# Side-chain changes in a minibinder against the EcoRII C-terminal domain

The target is a type II restriction endonuclease EcoRII C-terminal domain-containing protein from Pseudomonadota.

Target sequence: MEVAANGFPELDATFLSASQHRKSRAGRSFEQHIARLLTDGNVAFEEQAVTGGRRPDFVLPSLIVLKDVKRSFDDALVLSAKTTLRERWKQIAMEKFNCTLFLATVDDRVSSDAIDDMHRQEICLVVPESLKKAKETCYKDKKNVITFRSFFDEQIVVKRPHFRSVAPTEIT

Starting binder sequence: SSAELRRRAERIMRNPGSPGAQLDFYEVMFDYLREILRVLRDGGPGSLDRALEIQEEQDELYDEFFERARAARR

All structures and binding changes described here are predictions of a computational model, not experimental observations.

Step 1. G20D+L52E leaves predicted affinity about the same, and the starting design remains the current lead. Binder position 20, in a loop, only grazes target R149 as either glycine or aspartate. On binder helix 3, L52 lightly brushes target R22 and R25, whereas E52 forms a salt bridge with R22. Meanwhile binder Q55 loses its hydrogen bond to the R22 backbone, so one polar interaction may simply offset another.

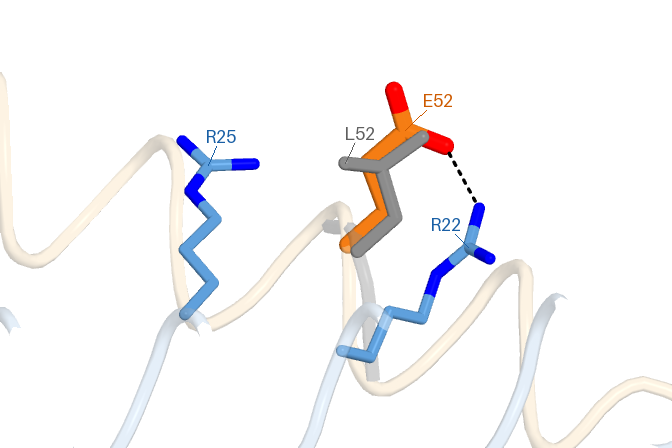
L52E beside target R22 and R25, with the old side chain in gray, the new one in orange and target residues in blue. The close-ups each come from a single predicted structure, whose polar contacts are dashed; the text follows the consensus of the predictions, so the two can differ.

Step 2. M29H is predicted to weaken binding greatly and is discarded. M29, on binder helix 2, rests against target H33; histidine keeps that contact and adds a hydrogen bond. However, binder Q58 loses touch with H33, and binder L48 loses its backbone hydrogen bond with target R22. A rigid polar ring probably fits less well than flexible methionine, at a cost the new bond cannot repay.

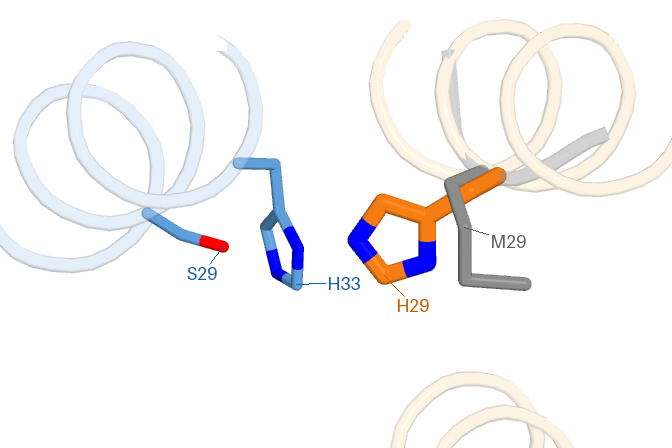
M29H with target S29 and H33.

Step 3. With E27K, predicted affinity decreases sharply, and the change is rejected. E27, on binder helix 2, lies against target P128 and E129 and hydrogen-bonds to the E129 backbone. Two neighboring glutamates might make a charge reversal look attractive, but the model cannot place the lysine variant reliably. Lysine cannot accept a hydrogen bond through its side chain and may be repelled by target R149, though without a dependable structure these are conjectures.

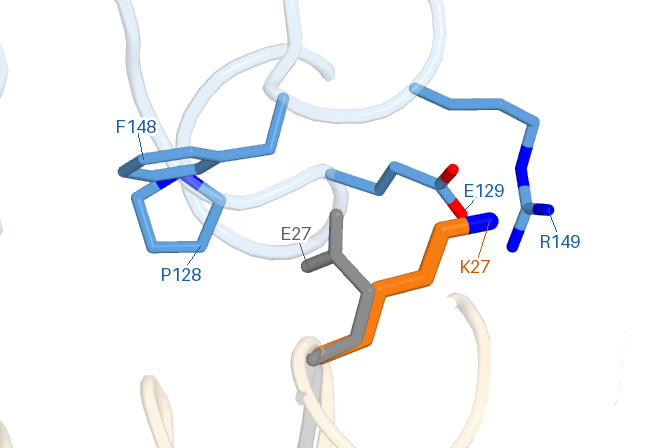
E27K, laid onto the pose of the current lead, with target P128, E129, F148 and R149.

Step 4. L23E scores far below the current lead. Leucine at this helix 2 position nestles among target L37, R149 and F152. Glutamate retains only the R149 contact and sits near the like charge of target D153, while binder L48, Q55 and F66 also lose interactions. The site appears to need a nonpolar side chain despite the nearby arginine, and L23 stays.

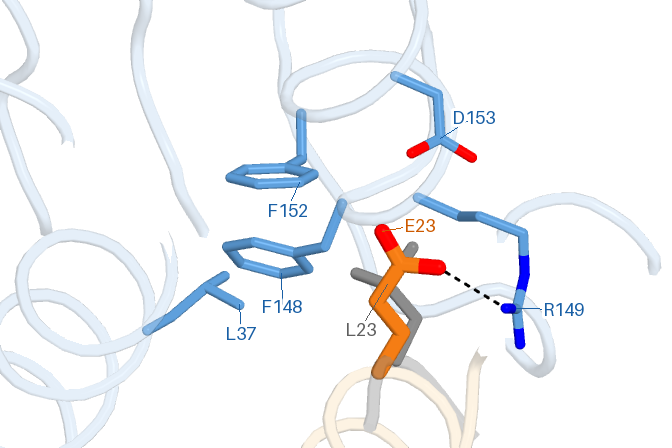
L23E with target L37, F148, R149, F152 and D153.

Step 5. E27I is predicted to destabilize the complex substantially and is not kept. Isoleucine removes the like-charge pairing with target E129 and touches E129, F148 and R149, but gives up the backbone hydrogen bond and the contact with P128. Binder Y26 and F30 gain contacts as Q22, L23 and L33 lose some. In this background, added nonpolar contact apparently does not replace what glutamate provides.

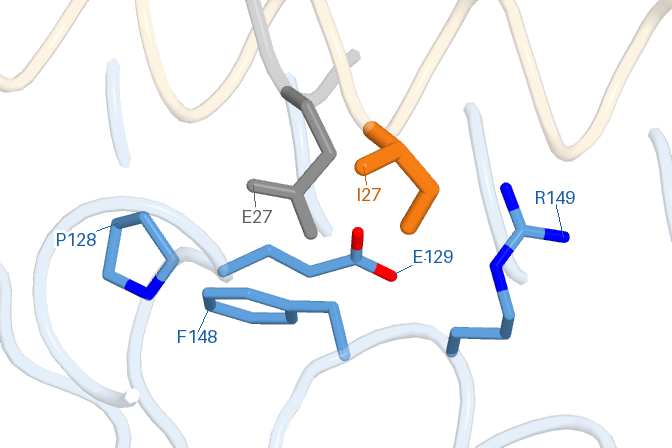
E27I with target P128, E129, F148 and R149.

Step 6. Q55L is inferior by the score, so glutamine stays. On binder helix 3, Q55 lies along target R25 and hydrogen-bonds to the backbone of target R22. Leucine touches R25 and A26 but has no polar group to offer. Binder Q58 gains a hydrogen bond to target S29, while binder F66 parts from target R36. The result suggests that position 55 benefits from a compact side chain able to hydrogen-bond.

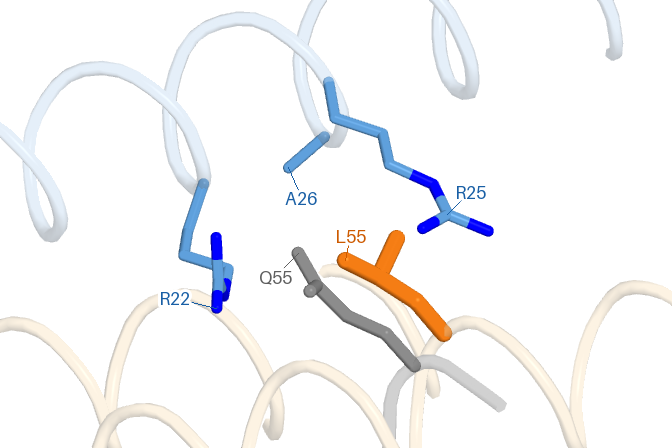
Q55L with target R22, R25 and A26.

Step 7. For R41P, predicted affinity decreases steeply, and the current lead stands. R41, late in binder helix 2, forms a salt bridge with target D108 and leans against the like-charged R109 in the same loop. Proline makes no lasting contact with the target, and the salt bridge between binder D59 and target R25 also disappears. Since proline lacks the backbone NH that a helix uses, the penalty may reflect distortion as well as lost charge pairing.

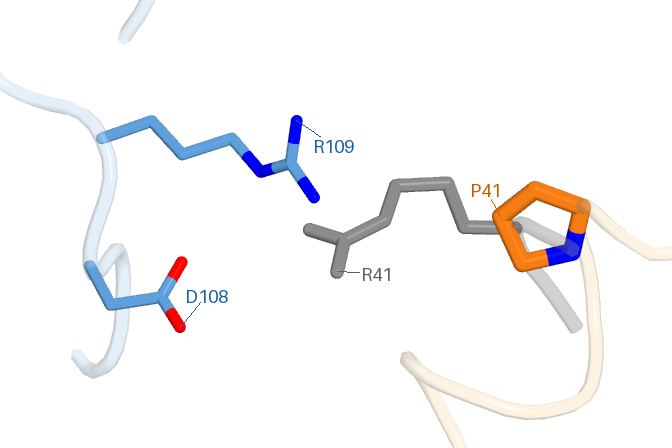
R41P with target D108 and R109.

Step 8. D24F+Q58N scores well below the current lead, and both changes are dropped. In the lead, D24 on helix 2 forms a salt bridge with target R149, and Q58 on helix 3 touches target H33. Phenylalanine removes the charge, and asparagine shortens the reach. The variant yields no trustworthy bound structure, so the lost salt bridge is a plausible cause but cannot be separated from the change at 58.

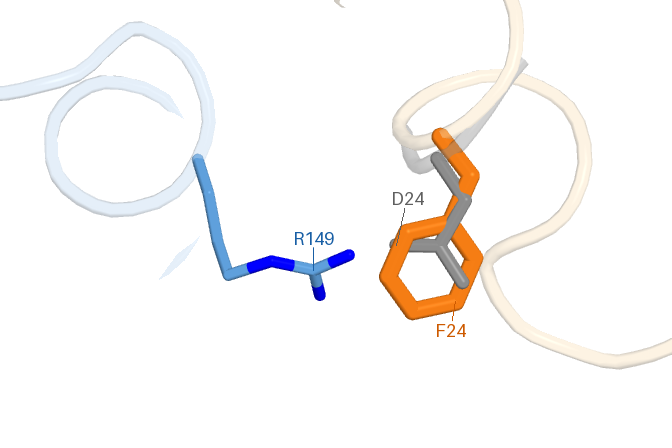
D24F with target R149.

Step 9. S47L is predicted to weaken binding and is set aside. S47, on binder helix 3, has no persistent target contact, whereas leucine reaches target F15. Leucine against an aromatic ring is ordinarily a favorable pairing, and the contacts do not explain the decline.

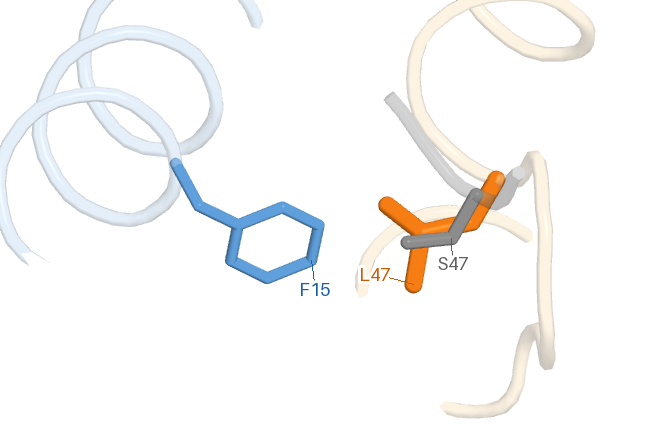
S47L with target F15.

Step 10. Q22R+Q55L is inferior to the current lead by the score and is not adopted. Q22, on binder helix 2, touches target D40; arginine keeps that contact, reaches F152 and hydrogen-bonds to the target L37 backbone. L55 again lacks the hydrogen bond of glutamine, and binder L23 and L37 lose their contacts with target L37 and T83, respectively. Because Q55L is unfavorable alone, this shows only that Q22R fails to rescue it.

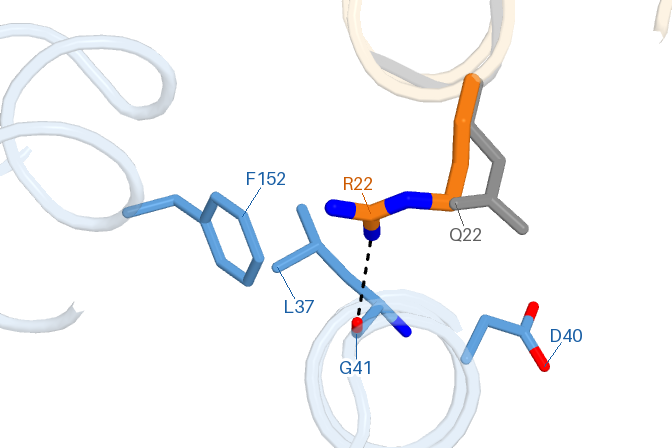
Q22R with target L37, D40, G41 and F152.

Step 11. Q58I+Y62F is predicted to destabilize the complex markedly, and neither change is retained. Both positions on binder helix 3 face target H33. Isoleucine barely reaches it, while F62 preserves the contacts of tyrosine with H33 and R36. Binder L48 and Q55 lose their hydrogen bonds with target R22, and binder F66 leaves R36. The helix seems to seat less well, but neither change can be blamed individually.

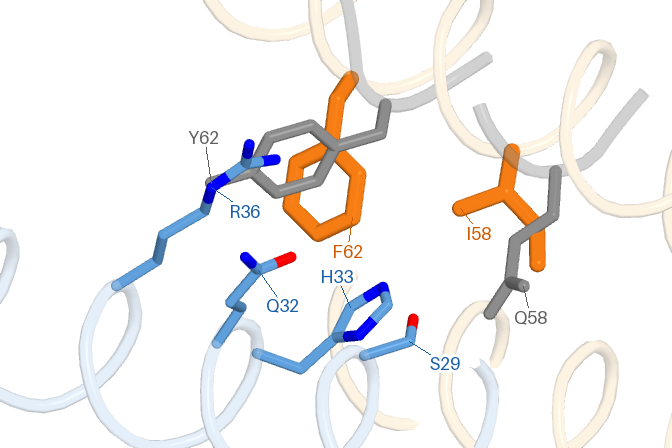
Q58I+Y62F with target S29, Q32, H33 and R36.

Step 12. With L33T+F65Y, predicted affinity increases, and this variant becomes the current lead. L33, on binder helix 2, presses against target A26 and F30; the smaller threonine only skims these and target T83 and V106. Position 65, on helix 3, stays clear of the target before and after. Binder L37 gains contact with target K23, and the hydrogen bond of binder Q55 moves from the target R22 backbone to S29. Less bulk at 33 may let the helices settle differently, but the credit belongs to the pair.

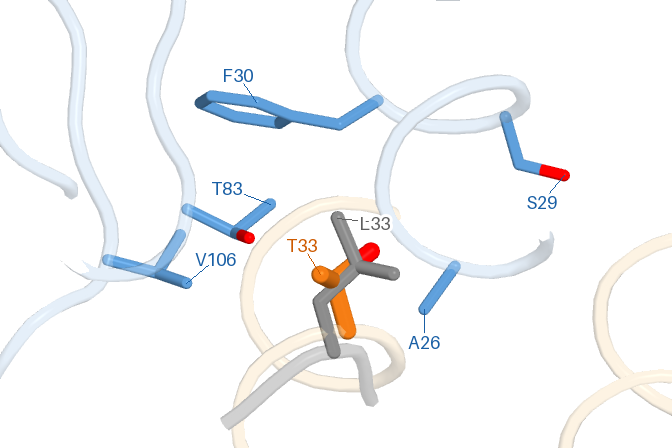
L33T with target A26, S29, F30, T83 and V106.

Step 13. Q55Y scores below the current lead and is discarded. Glutamine touches target R25 and hydrogen-bonds to S29. Tyrosine instead meets target F15, L16, S19 and G27 and bonds to the R28 backbone, in a shifted pose. Binder I36, L40 and A51 gather around target F15, while binder L40 leaves R22 and K23, and binder L37 leaves K23. The ring is probably too large for the original arrangement, making it a poor substitute even though it can hydrogen-bond.

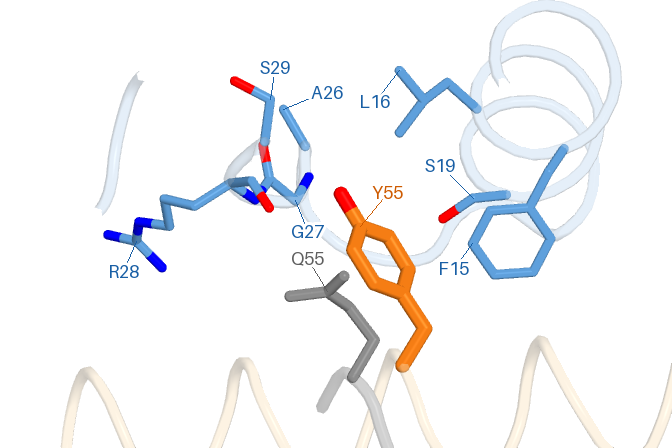
Q55Y with target F15, L16, S19, A26, G27, R28 and S29.

Step 14. E27I+Y62F scores level with the current lead, which is retained. I27 gives up the interactions with target E129 and touches only R149. F62 loses the hydrogen bond that Y62 makes to target R36 in this lead, but lies against Q32, H33 and R36. Binder R34 gains a salt bridge with target E136. The heavy penalty of step 5 is absent, so the cost of E27I evidently depends on context; Y62F, the changes from step 12, or both may compensate.

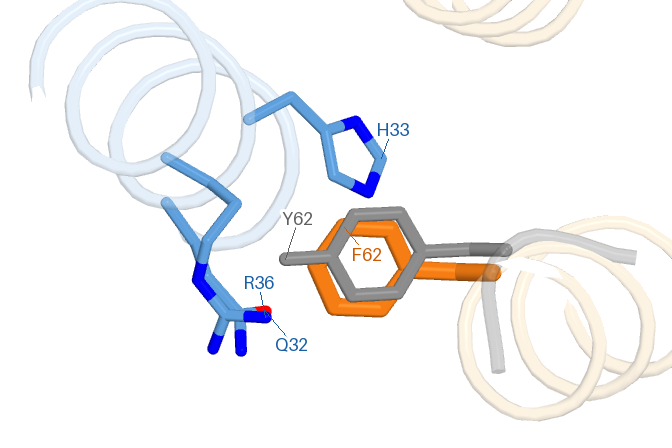
Y62F with target Q32, H33 and R36.

Step 15. S18A+D59E has no appreciable effect on predicted binding and is not carried forward. Binder loop position 18 is away from the target in both forms. On helix 3, glutamate preserves the salt bridge of D59 with target R25, and binder Q55 switches its hydrogen bond from target S29 to R25. The long, flexible arginine can apparently pair with an acid of either length.

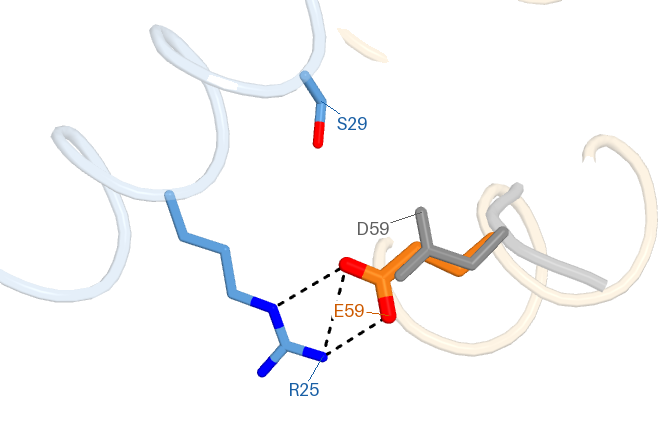
D59E with target R25 and S29.

Step 16. L37N+L40E is predicted to weaken binding, so both helix 2 leucines stay. Binder L37 contacts target K23 and T83, and L40 lies along target R22 and K23. N37 makes only glancing contacts, while E40 gains a salt bridge with R22 and a hydrogen bond to target S19. Binder R34 gains a salt bridge with target D108, but R34, L48 and Q55 each lose a hydrogen bond. Nonpolar contact along the stems of the basic target side chains may be worth more than the new charge pairs.

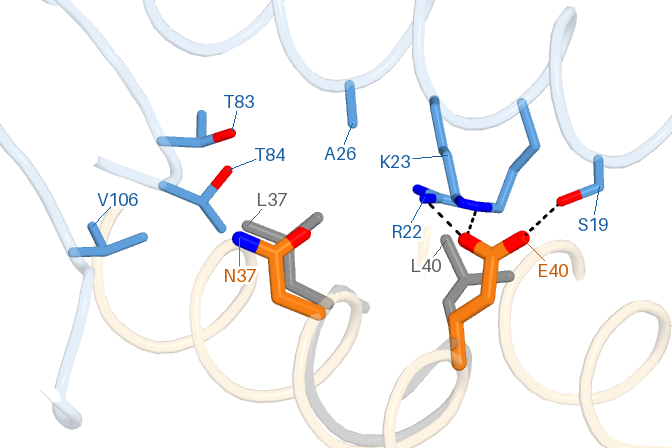
L37N+L40E with target S19, R22, K23, A26, T83, T84 and V106.

Step 17. Y62S is predicted to strengthen binding and becomes the current lead. Tyrosine lies against target H33 and R36 and hydrogen-bonds to R36; serine still touches H33 and hydrogen-bonds to both. Binder Q22 gains contact with target L37 and a hydrogen bond to the G41 backbone. Binder Q55 returns from target S29 to the R22 backbone, and binder L37 lets go of target K23. A small hydroxyl side chain plausibly lets helix 3 approach more closely while satisfying both polar partners.

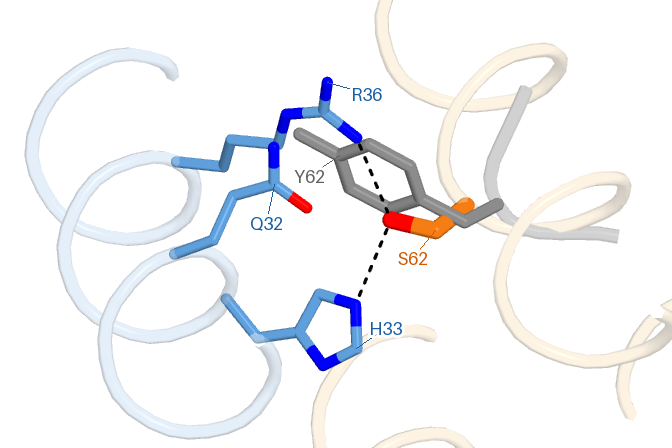
Y62S with target Q32, H33 and R36.

The best design overall carries L33T+Y62S+F65Y. It scores far above the starting design, and its interface is modelled with confidence.

Final binder sequence: SSAELRRRAERIMRNPGSPGAQLDFYEVMFDYTREILRVLRDGGPGSLDRALEIQEEQDELSDEYFERARAARR

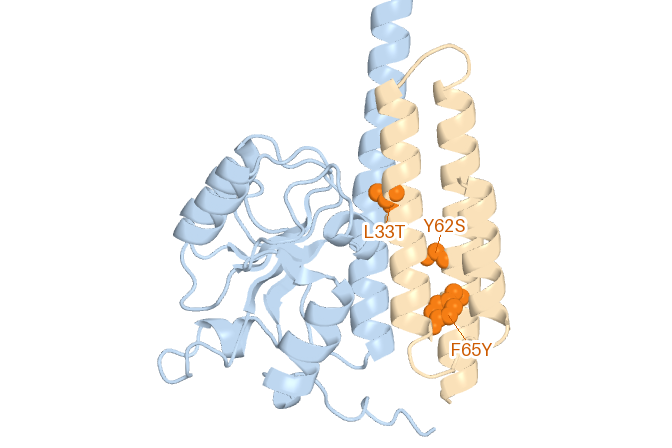
The final complex, with the target in pale blue, the binder in pale orange and side chains that differ from the start as orange spheres.

The predictions favor a binder whose helix 2 covers the target's nonpolar surface. Binder L23 meets target L37 and F152, Y26 lies across H33, R36 and L37, and M29 rests on H33. Binder F30, never varied here, sits among target F30, I34, P128 and F148. Leucines at binder 37, 40 and 48 extend the contact to target T83, R22 and K23, and the patch around F15.

Around this core, the favored design pairs binder acids with target arginines: D24 with R149, D59 with R25 (glutamate appears to serve too) and D63 with R36. Binder R41 and R73 pair with target D108 and D40, and binder D31 and R34 hydrogen-bond to target S130. Glutamate is the safest choice tried at binder 27, glutamine at 55 and serine at 62. Threonine at 33 is favored together with tyrosine at 65.

The predictions argue against an acid at binder 23, lysine at 27, histidine at 29, proline at 41, leucine at 47, leucine or tyrosine at 55, and replacing both leucines at 37 and 40 with polar residues. An added hydrogen bond or salt bridge is not enough in itself to raise predicted affinity, and should be weighed against the contacts lost elsewhere along the two helices.